# A nanobody against the beta subunit of geranylgeranyl transferase type-2

The target is the beta subunit of geranylgeranyl transferase type-2, the eukaryotic enzyme that attaches lipid anchors to Rab proteins. The sequence used may cover only part of it.

Target sequence: MGILIFVGPLALGEVETRFIFCSVASLALFNRLNEINVDKAVELVLSFMNFNGGFGCRPGSETHAGHIYCCLGILSITQQLHHVKADLLAWWLCERQLPSGGLNGRPEKLPDICYSWWVLASLKIIGRIHWIDKDKLVRFILAAQDEGTGGFSDRPGDMSCLQKTLKQQGSV

Starting nanobody: QVQLVESGGALVQPGGSLRLSCAASGFTVSDYPMRWYRQAPGKEREWVAGMVGSDAITSYEDSVKGRFTISRDDARNTVYLQMNSLKPEDTAVYYCNVVINRSYWGQGTQVTVSS

This is the structural model for those sequences.
Amino acid sequence: MGILIFVGPLALGEVETRFIFCSVASLALFNRLNEINVDKAVELVLSFMNFNGGFGCRPGSETHAGHIYCCLGILSITQQLHHVKADLLAWWLCERQLPSGGLNGRPEKLPDICYSWWVLASLKIIGRIHWIDKDKLVRFILAAQDEGTGGFSDRPGDMSCLQKTLKQQGSV
Amino acid sequence: QVQLVESGGALVQPGGSLRLSCAASGFTVSDYPMRWYRQAPGKEREWVAGMVGSDAITSYEDSVKGRFTISRDDARNTVYLQMNSLKPEDTAVYYCNVVINRSYWGQGTQVTVSS
């Protein structure tokens, strides 16, 4: 219950994959994975897998790049990546790249450099990062730089990722 | 060196059929997503169909579903686009594409659908 209290900008379901990943990753860094029920964590993560090979925040929820990243991270740390349909998932992830070169986190959304880490890291984990046009993505990222502050917007011609976060926090 | 060569573009009547070919060299077509795009005069290039992996997973743009079929011949390292029930709206230059760290394109092949 306390876990749900400090989740700010994300839906409550999205918190669960992030908490699972952060917990598994933290314990792995200290060689303490044997202190949790790894098999149950893997079973839960696999229940989030959709027919498109991606992951949502709970069984049957929409595939989202952030949940993919967290779930793949867990499966990588626990050496369970063989459950992943790598070509199918990588296809879905590559479709996040739009003609502008930018990546979205799910279909029909605007490209957002804040999600580029999740998509790229996910592709790297499953060995398909070379399926993305890196030159186009780099051009998209560089075009989003605010030369006045040195920060980056979520897309060219928009408010930087940091400013967007501060605006959301300020409206609470 | 990655090369893609499209062929098979022609003038056809509405309702006709055409098969485009994309001969690939410098990589194996089954190892990467292979895509067809098209560009009508004065319009942006738009995705039409794609195929990926050893299982030949396919996907299509909504306006061509049921009419177009992407396929490949791994022995010839060639990707095909079978186009049936052609409409004037399908008139465009058709391009084959692969991404291997960067986009590679063929020169395109012209498809014209008119009476």
């Amino acid at each position: 219950m306390g876990i749900l209290i400090f989740v700010g900008p994300l839906a409550l379901g999205e918190v669960e994959t992030r908490f699972i990943f952060c917990s598994v990753a933290s314990l792995a860094l200290f060689n303490r994975l044997n202190e949790i029920n790894v098999d149950k964590a893997v079973e839960l993560v696999l229940s989030f897998m959709n027919f498109n090979g991606g992951f949502g925040c709970r069984p049957g929820s929409e595939t989202h790049a952030g949940h993919i990243y967290c779930c793949l991270g867990i499966l990588s740390i626990t050496q369970q990546l063989h459950h992943v349909k790598a070509d199918l998932l990588a296809w879905w992830l590559c479709e996040r790249q739009l003609p502008s070169g930018g990546l979205n986190g799910r279909p029909e959304k605007l490209p957002d450099i804040c999600y580029s880490w999740w998509v790229l890291a996910s592709l790297k984990i499953i060995g398909r990062i070379h399926w993305i046009d890196k030159d186009k993505l780099v051009r998209f990222i560089l075009a989003a730089q605010d030369e006045g502050t040195g920060g980056f917007s979520d897309r060219p011609g928009d408010m930087s990722c940091l400013q967007k976060t501060l605006k959301q926090q300020g409206s609470v | 060196q990655v090369q893609l060569v499209e062929s098979g573009g022609a003038l056809v009547q509405p309702g006709g059929s055409l098969r485009l070919s994309c001969a690939a060299s410098g990589f194996t077509v089954s190892d990467y997503p292979m895509r067809w795009y098209r560009q009508a005069p004065g319009k942006e290039r738009e995705w039409v169909a794609g195929m990926v992996g050893s299982d030949a997973i396919t996907s299509y743009e909504d306006s061509v579903k049921g009419r177009f079929t992407i396929s490949r011949d791994d022995a010839r390292n060639t990707v095909y686009l079978q186009m049936n029930s052609l409409k004037p709206e399908d008139t465009a230059v058709y391009y084959c594409n692969v991404v291997i760290n960067r986009s590679y394109w063929g020169q395109g092949t012209q498809v014209t659908v008119s009476s």

The site is mostly helical. It comprises the target's D87, L88, W91, C94, E95, H130, W131, K134, D135 and K136, plus the loop residues I132 and D133. Numbering runs sequentially along each chain, without an antibody scheme. All structures here are models, and every verdict on binding is a prediction drawn from them, with nothing measured.

Each mutant is built from and compared with the incumbent, the best design so far, which is initially the starting nanobody. Substitutions are always in the binder, and the residues they are said to contact are the target's.

## The three loops across the site

S59 in CDR2 rests against W91, while N101 in CDR3 lies along H130 and K134, hydrogen-bonding to both backbone to backbone, with a further bond to K134. What does S59->L + N101->S do?

The pair is predicted to be tolerated, ranking about level, and the incumbent stays. L59 still meets W91, now joined by the binder's W47. S101 loses the packing and the further bond but keeps the backbone pairing, which may be what matters most here.

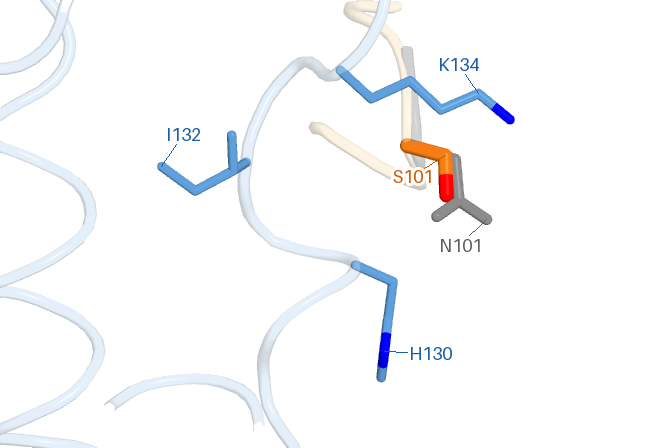
N101->S near target H130, I132 and K134, with the old side chain gray, the new one orange and the target's residues blue. Dashes in these pictures mark polar contacts in a single prediction; the discussion ignores those that don't recur across predictions.

D31 grazes W131, Y32 leans on H130 and W131, V52 touches W91 and W131, and S103 hydrogen-bonds to D133. How does D31->E + Y32->I + V52->D + S103->A fare?

It ranks far worse and is dropped. The model cannot place it reliably, so its contacts are unknown. A charge against the tryptophans and the loss of the hydroxyl near D133 are both plausible costs.

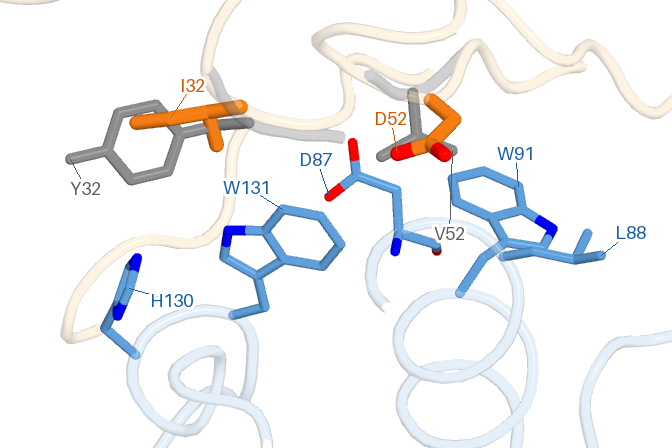
V52->D and Y32->I laid onto the incumbent's pose, by target W91, H130 and W131.

Y32 and P33 both contact W131, N101 pairs with H130 and K134, and R102 brushes D133 and D135. What follows from Y32->H + P33->G + N101->S + R102->G?

The predicted effect is strongly negative, with no dependable placement. Since S101 was tolerated earlier, suspicion falls on the others, which shrink side chains and may loosen two loops with glycine.

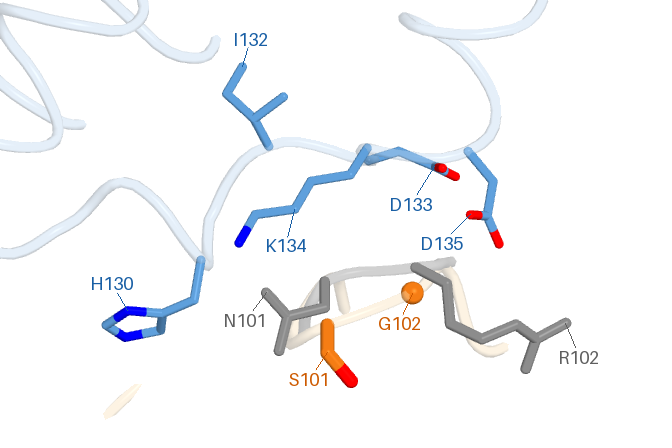
N101->S and R102->G overlaid on the incumbent's pose, near target H130, D133, K134 and D135.

G50 skims W91, S54 skims D87, I57 lies against D87 and L88, and V99 sits on W131, I132 and D133. Where does G50->A + S54->R + I57->N + V99->P land?

This mutant is a far poorer predicted binder, and its position is unresolved. Proline may distort CDR3, though any of the substitutions could contribute.

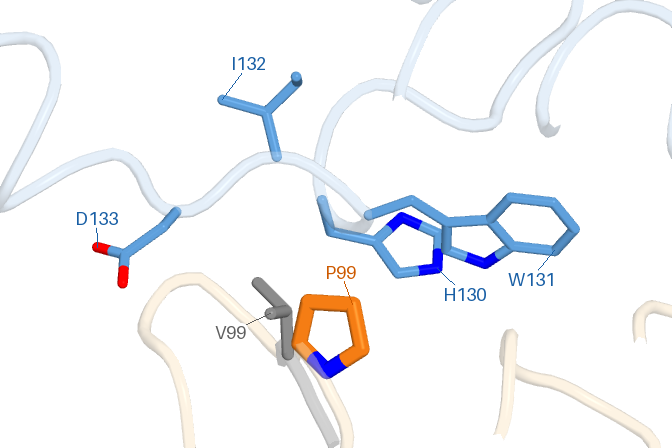
V99->P beside target W131, I132 and D133.

R35 forms a salt bridge with E95, I57 meets D87 and L88, and S54 and R102 lightly touch D87 and D133/D135, respectively. What comes of R35->G + S54->A + I57->R + R102->Q?

It underperforms badly in silico, without a credible docked arrangement. E95 loses its positive partner with no nearby replacement evident, and arginine may be too long for position 57.

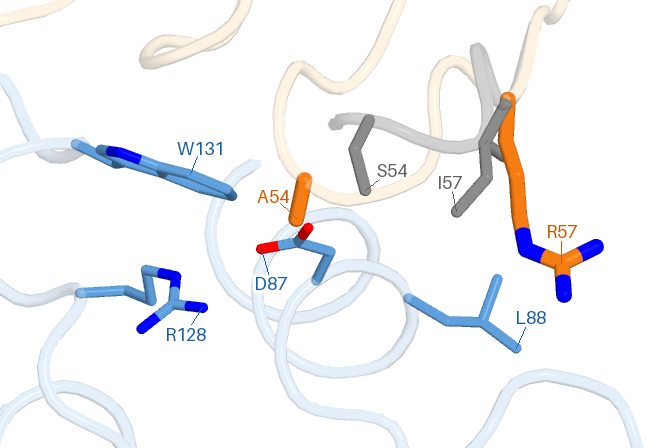
I57->R and S54->A superimposed on the incumbent's pose, near target D87, L88 and R128.

## CDR1 and CDR2 at the tryptophans

P33 sits against W131, and M51 has only a glancing contact with W91. How does the interface respond to P33->Y + M51->N?

The pair is predicted to be very damaging, and no trustworthy complex emerges. Proline's compact ring may fit against W131 and shape CDR1 in a way tyrosine cannot, although N51 could also disturb CDR2.

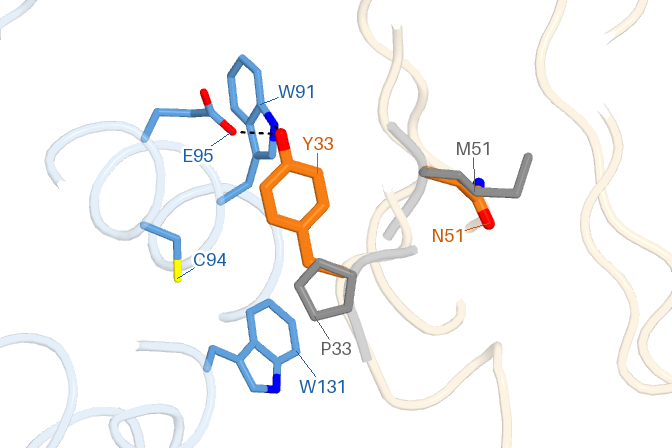
P33->Y and M51->N near target W91, E95 and W131.

Y32 lies on H130 and W131, and S103 bonds to D133. What is the effect of Y32->W + S103->F?

The mutant ranks far worse, with its binding mode uncertain. Both side chains grow and may crowd the target, and phenylalanine has no hydroxyl to offer D133.

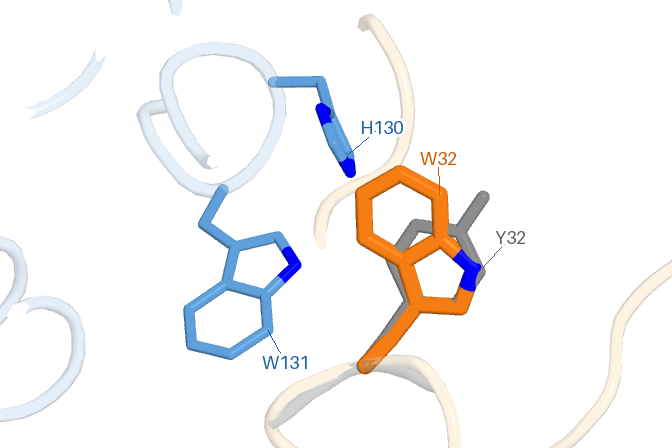
Y32->W laid onto the incumbent's pose, beside target H130 and W131.

D31 is at the fringe of W131, while V52 reaches both tryptophans. What happens with D31->L + V52->T?

The predicted effect is heavily negative, and the model settles on no clear orientation. Threonine has nearly valine's shape, so its hydroxyl may be unwelcome by the rings, but L31 could equally be responsible.

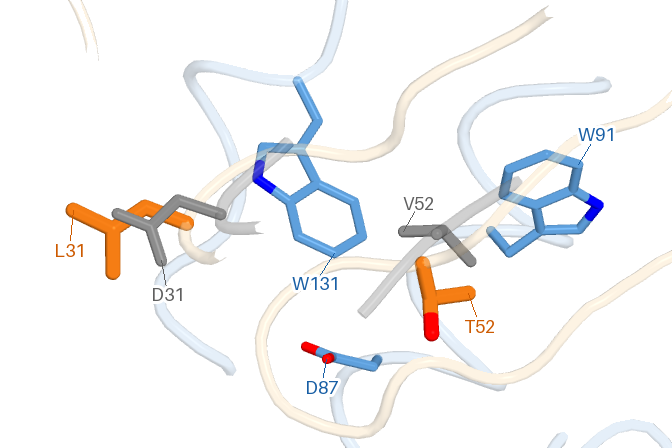
V52->T and D31->L near target D87, W91 and W131.

V52 contacts the tryptophans, G53 just reaches D87, R102 skirts D133 and D135, and S103 bonds to D133. How does V52->N + G53->K + R102->Y + S103->K compare?

It is a much poorer predicted binder and cannot be positioned with confidence. Lysines near aspartates look complementary, but any attraction is probably outweighed by their bulk or by the polar residue at 52.

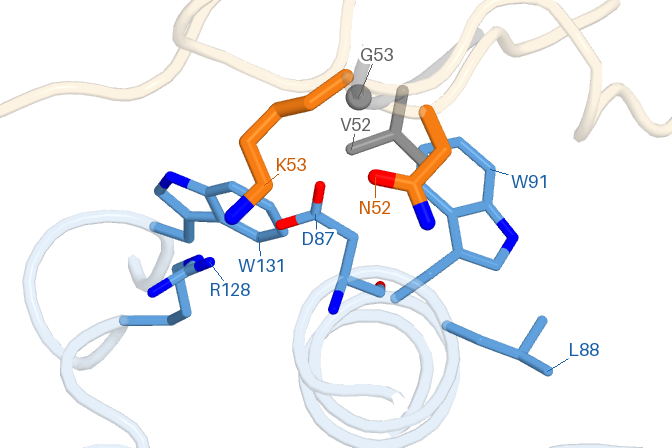
V52->N and G53->K overlaid on the incumbent's pose, near target D87, W91 and W131.

P33 touches W131, and R35 pairs with E95. What does P33->L + R35->V bring?

This mutant underperforms by a wide margin in silico, leaving no usable contacts. It gives up both proline's rigidity and the salt bridge, and the two costs cannot be separated.

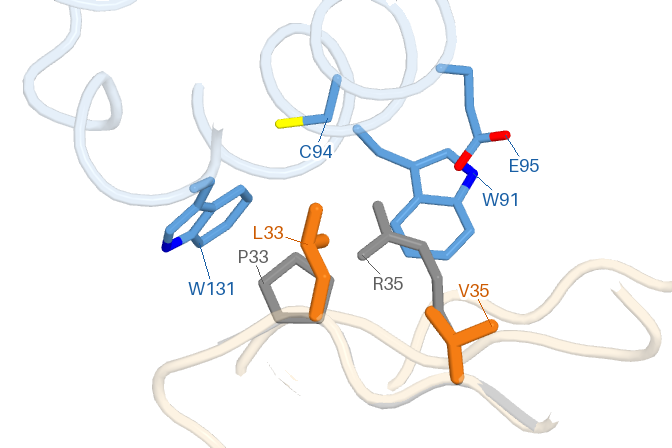
P33->L and R35->V set onto the incumbent's pose, by target W91, E95 and W131.

G53 lies at the edge of D87, and I57 rests on D87 and L88. What results from G53->R + I57->V?

The combination is predicted to be severely damaging, with no convincing placement. Valine only trims isoleucine, so the likelier cause is arginine in a spot that may need glycine's small size or flexibility.

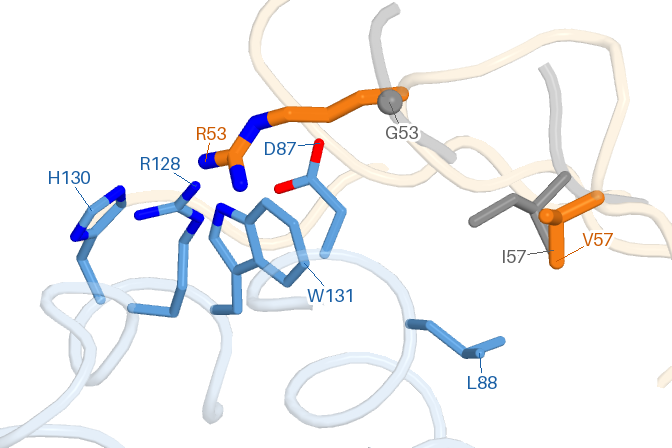
G53->R and I57->V superimposed on the incumbent's pose, near target D87, L88 and R128.

## CDR3 along W131 to D133

S30 makes no lasting contact, whereas V99 covers W131, I132 and D133. How does S30->R + V99->T perform?

The predicted effect is neutral, so the incumbent stands. R30 stays clear of the target and T99 keeps valine's partners, suggesting that a compact, branched shape counts for more here than being strictly nonpolar.

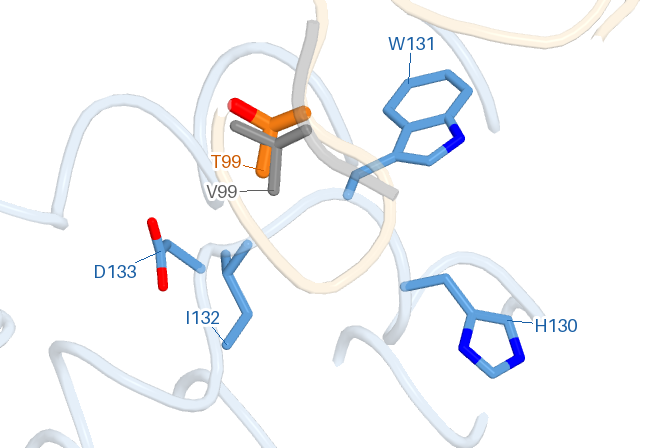
V99->T beside target W131, I132 and D133.

V99 sits on that same stretch, and S103 makes hydrogen bonds to D133, including a backbone one. What does V99->I + S103->T do?

It outperforms the starting design in silico and becomes the incumbent, carrying both substitutions forward. I99 has the same partners, and T103 retains the bonds. Each adds a carbon, which may fill space or steady the loop, but the contacts do not reveal which helps.

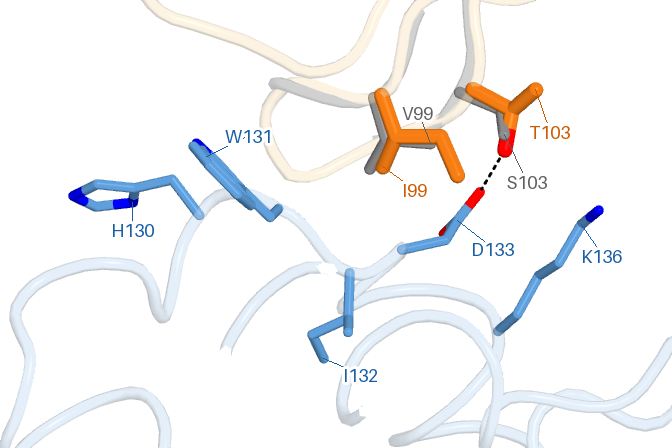
V99->I and S103->T near target W131, I132, D133 and K136.

In the incumbent, V52 meets both tryptophans, I99 covers W131 through D133, N101 pairs with H130 and K134, and T103 bonds to D133. What about V52->I + I99->R + N101->G + T103->S?

The mutant ranks far worse and finds no reliable fit. Serine served at 103 before, so the other changes are likelier causes, especially a long, charged side chain at 99.

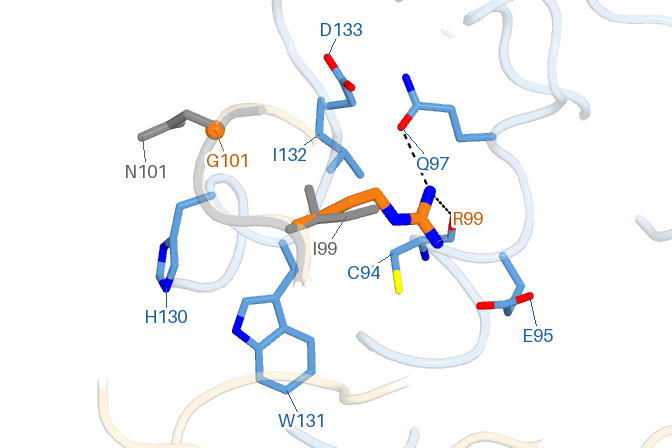
I99->R and N101->G near target E95, H130, W131 and D133.

G53 is in slight contact with D87, and I99 lies on W131, I132 and D133. How does G53->R + I99->F fare?

It is a far poorer predicted binder, with an undetermined pose. Phenylalanine may be too large, but R53 also appeared in an earlier steep decline, so F99 cannot be blamed alone.

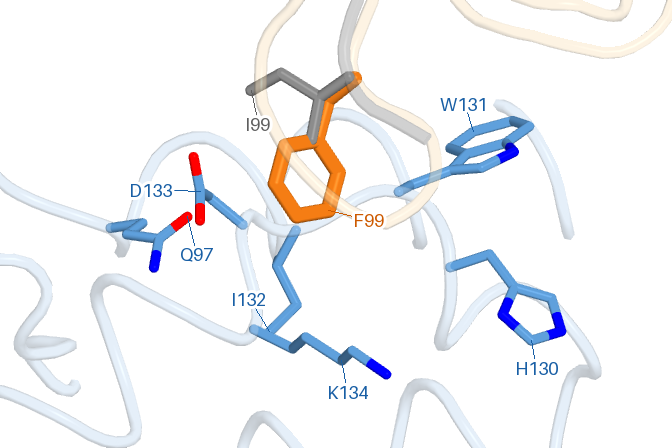
I99->F laid onto the incumbent's pose, by target W131, I132 and D133.

## The flank from D87 to E95

S30 has no regular partner, and S54 only grazes D87. What is the effect of S30->R + S54->E?

The pair is predicted to be tolerated without clear gain and is not kept. R30 remains unengaged and E54 hardly reaches D87, so both charges probably face mostly solvent.

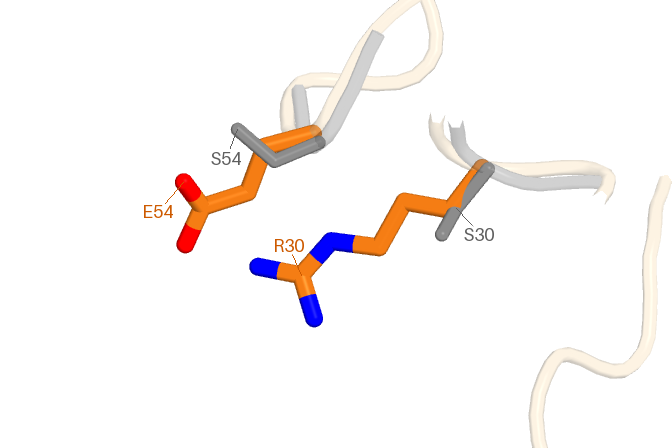
S54->E and S30->R, with no target residue close enough to be drawn.

P33 rests on W131, and R35 holds the salt bridge to E95. What follows from P33->M + R35->S?

The predicted effect is sharply negative, and the complex cannot be modeled with assurance. Again the proline and E95's partner disappear together, and either loss might explain it.

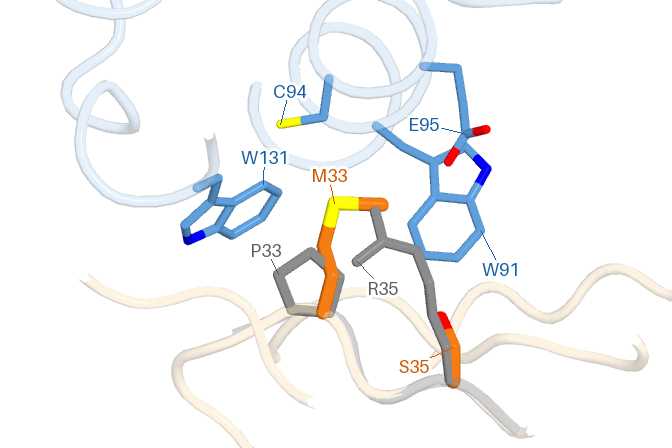
P33->M and R35->S overlaid on the incumbent's pose, near target W91, E95 and W131.

S30 is unengaged, R35 pairs with E95, I57 touches L88, and S59 touches W91. Where does S30->R + R35->I + I57->H + S59->K land?

The set is predicted to be advantageous, and this mutant becomes the incumbent. K59 takes over the salt bridge to E95 while still lying against W91, and I35 now contacts W91 too. H57 stays on L88, and R30 remains free. The binder's V52 gains contact with D87, while its D31 loses a backbone hydrogen bond to W131.

The likely benefit is fuller coverage of W91 with E95 still paired, something the other R35 replacements probably lacked. No single substitution can be credited.

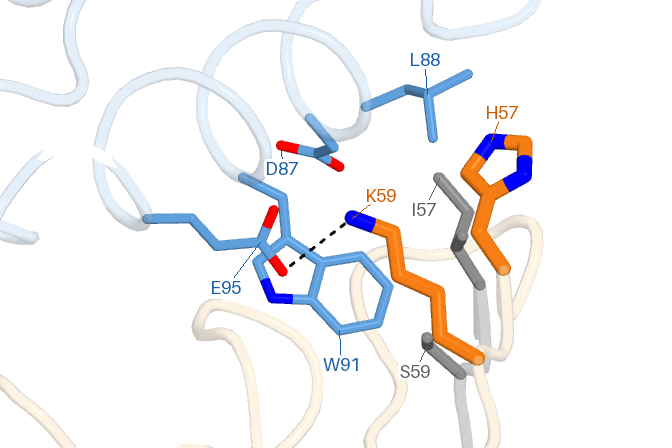
I57->H and S59->K near target D87, L88, W91 and E95.

## What the target wants from a binder

The best design carries S30->R + R35->I + I57->H + S59->K + V99->I + S103->T. It ranks far better than the start, though its predicted interface is only moderately confident.

Final nanobody: QVQLVESGGALVQPGGSLRLSCAASGFTVRDYPMIWYRQAPGKEREWVAGMVGSDAHTKYEDSVKGRFTISRDDARNTVYLQMNSLKPEDTAVYYCNVIINRTYWGQGTQVTVSS

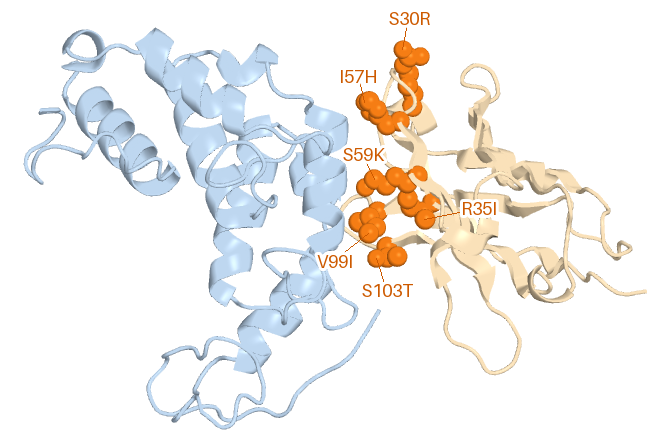
The final complex, with the target pale blue, the binder pale orange and the side chains that differ from the start as orange spheres.

The predictions favor close-fitting cover for the target's W91 and W131, supplied by the binder's Y32, P33, I35 and V52, with H57 against L88. The target's E95 appears to want a positive partner, which can come from the binder's position 35 or 59.

In CDR3, they favor a compact, branched residue at 99, with isoleucine in the best design. They also favor backbone pairing from 101 to the target's H130 and K134, and a small hydroxyl side chain at 103 for D133. Binder positions 30 and 54 seem permissive.

Every mutant replacing the binder's Y32, P33, G53 or V52 ranks far worse. So do those with proline, arginine or phenylalanine at 99, those losing the hydroxyl at 103, and those removing R35 without adding K59. These changes always come in combination, so each is a caution about what to avoid, with its individual effect unproven.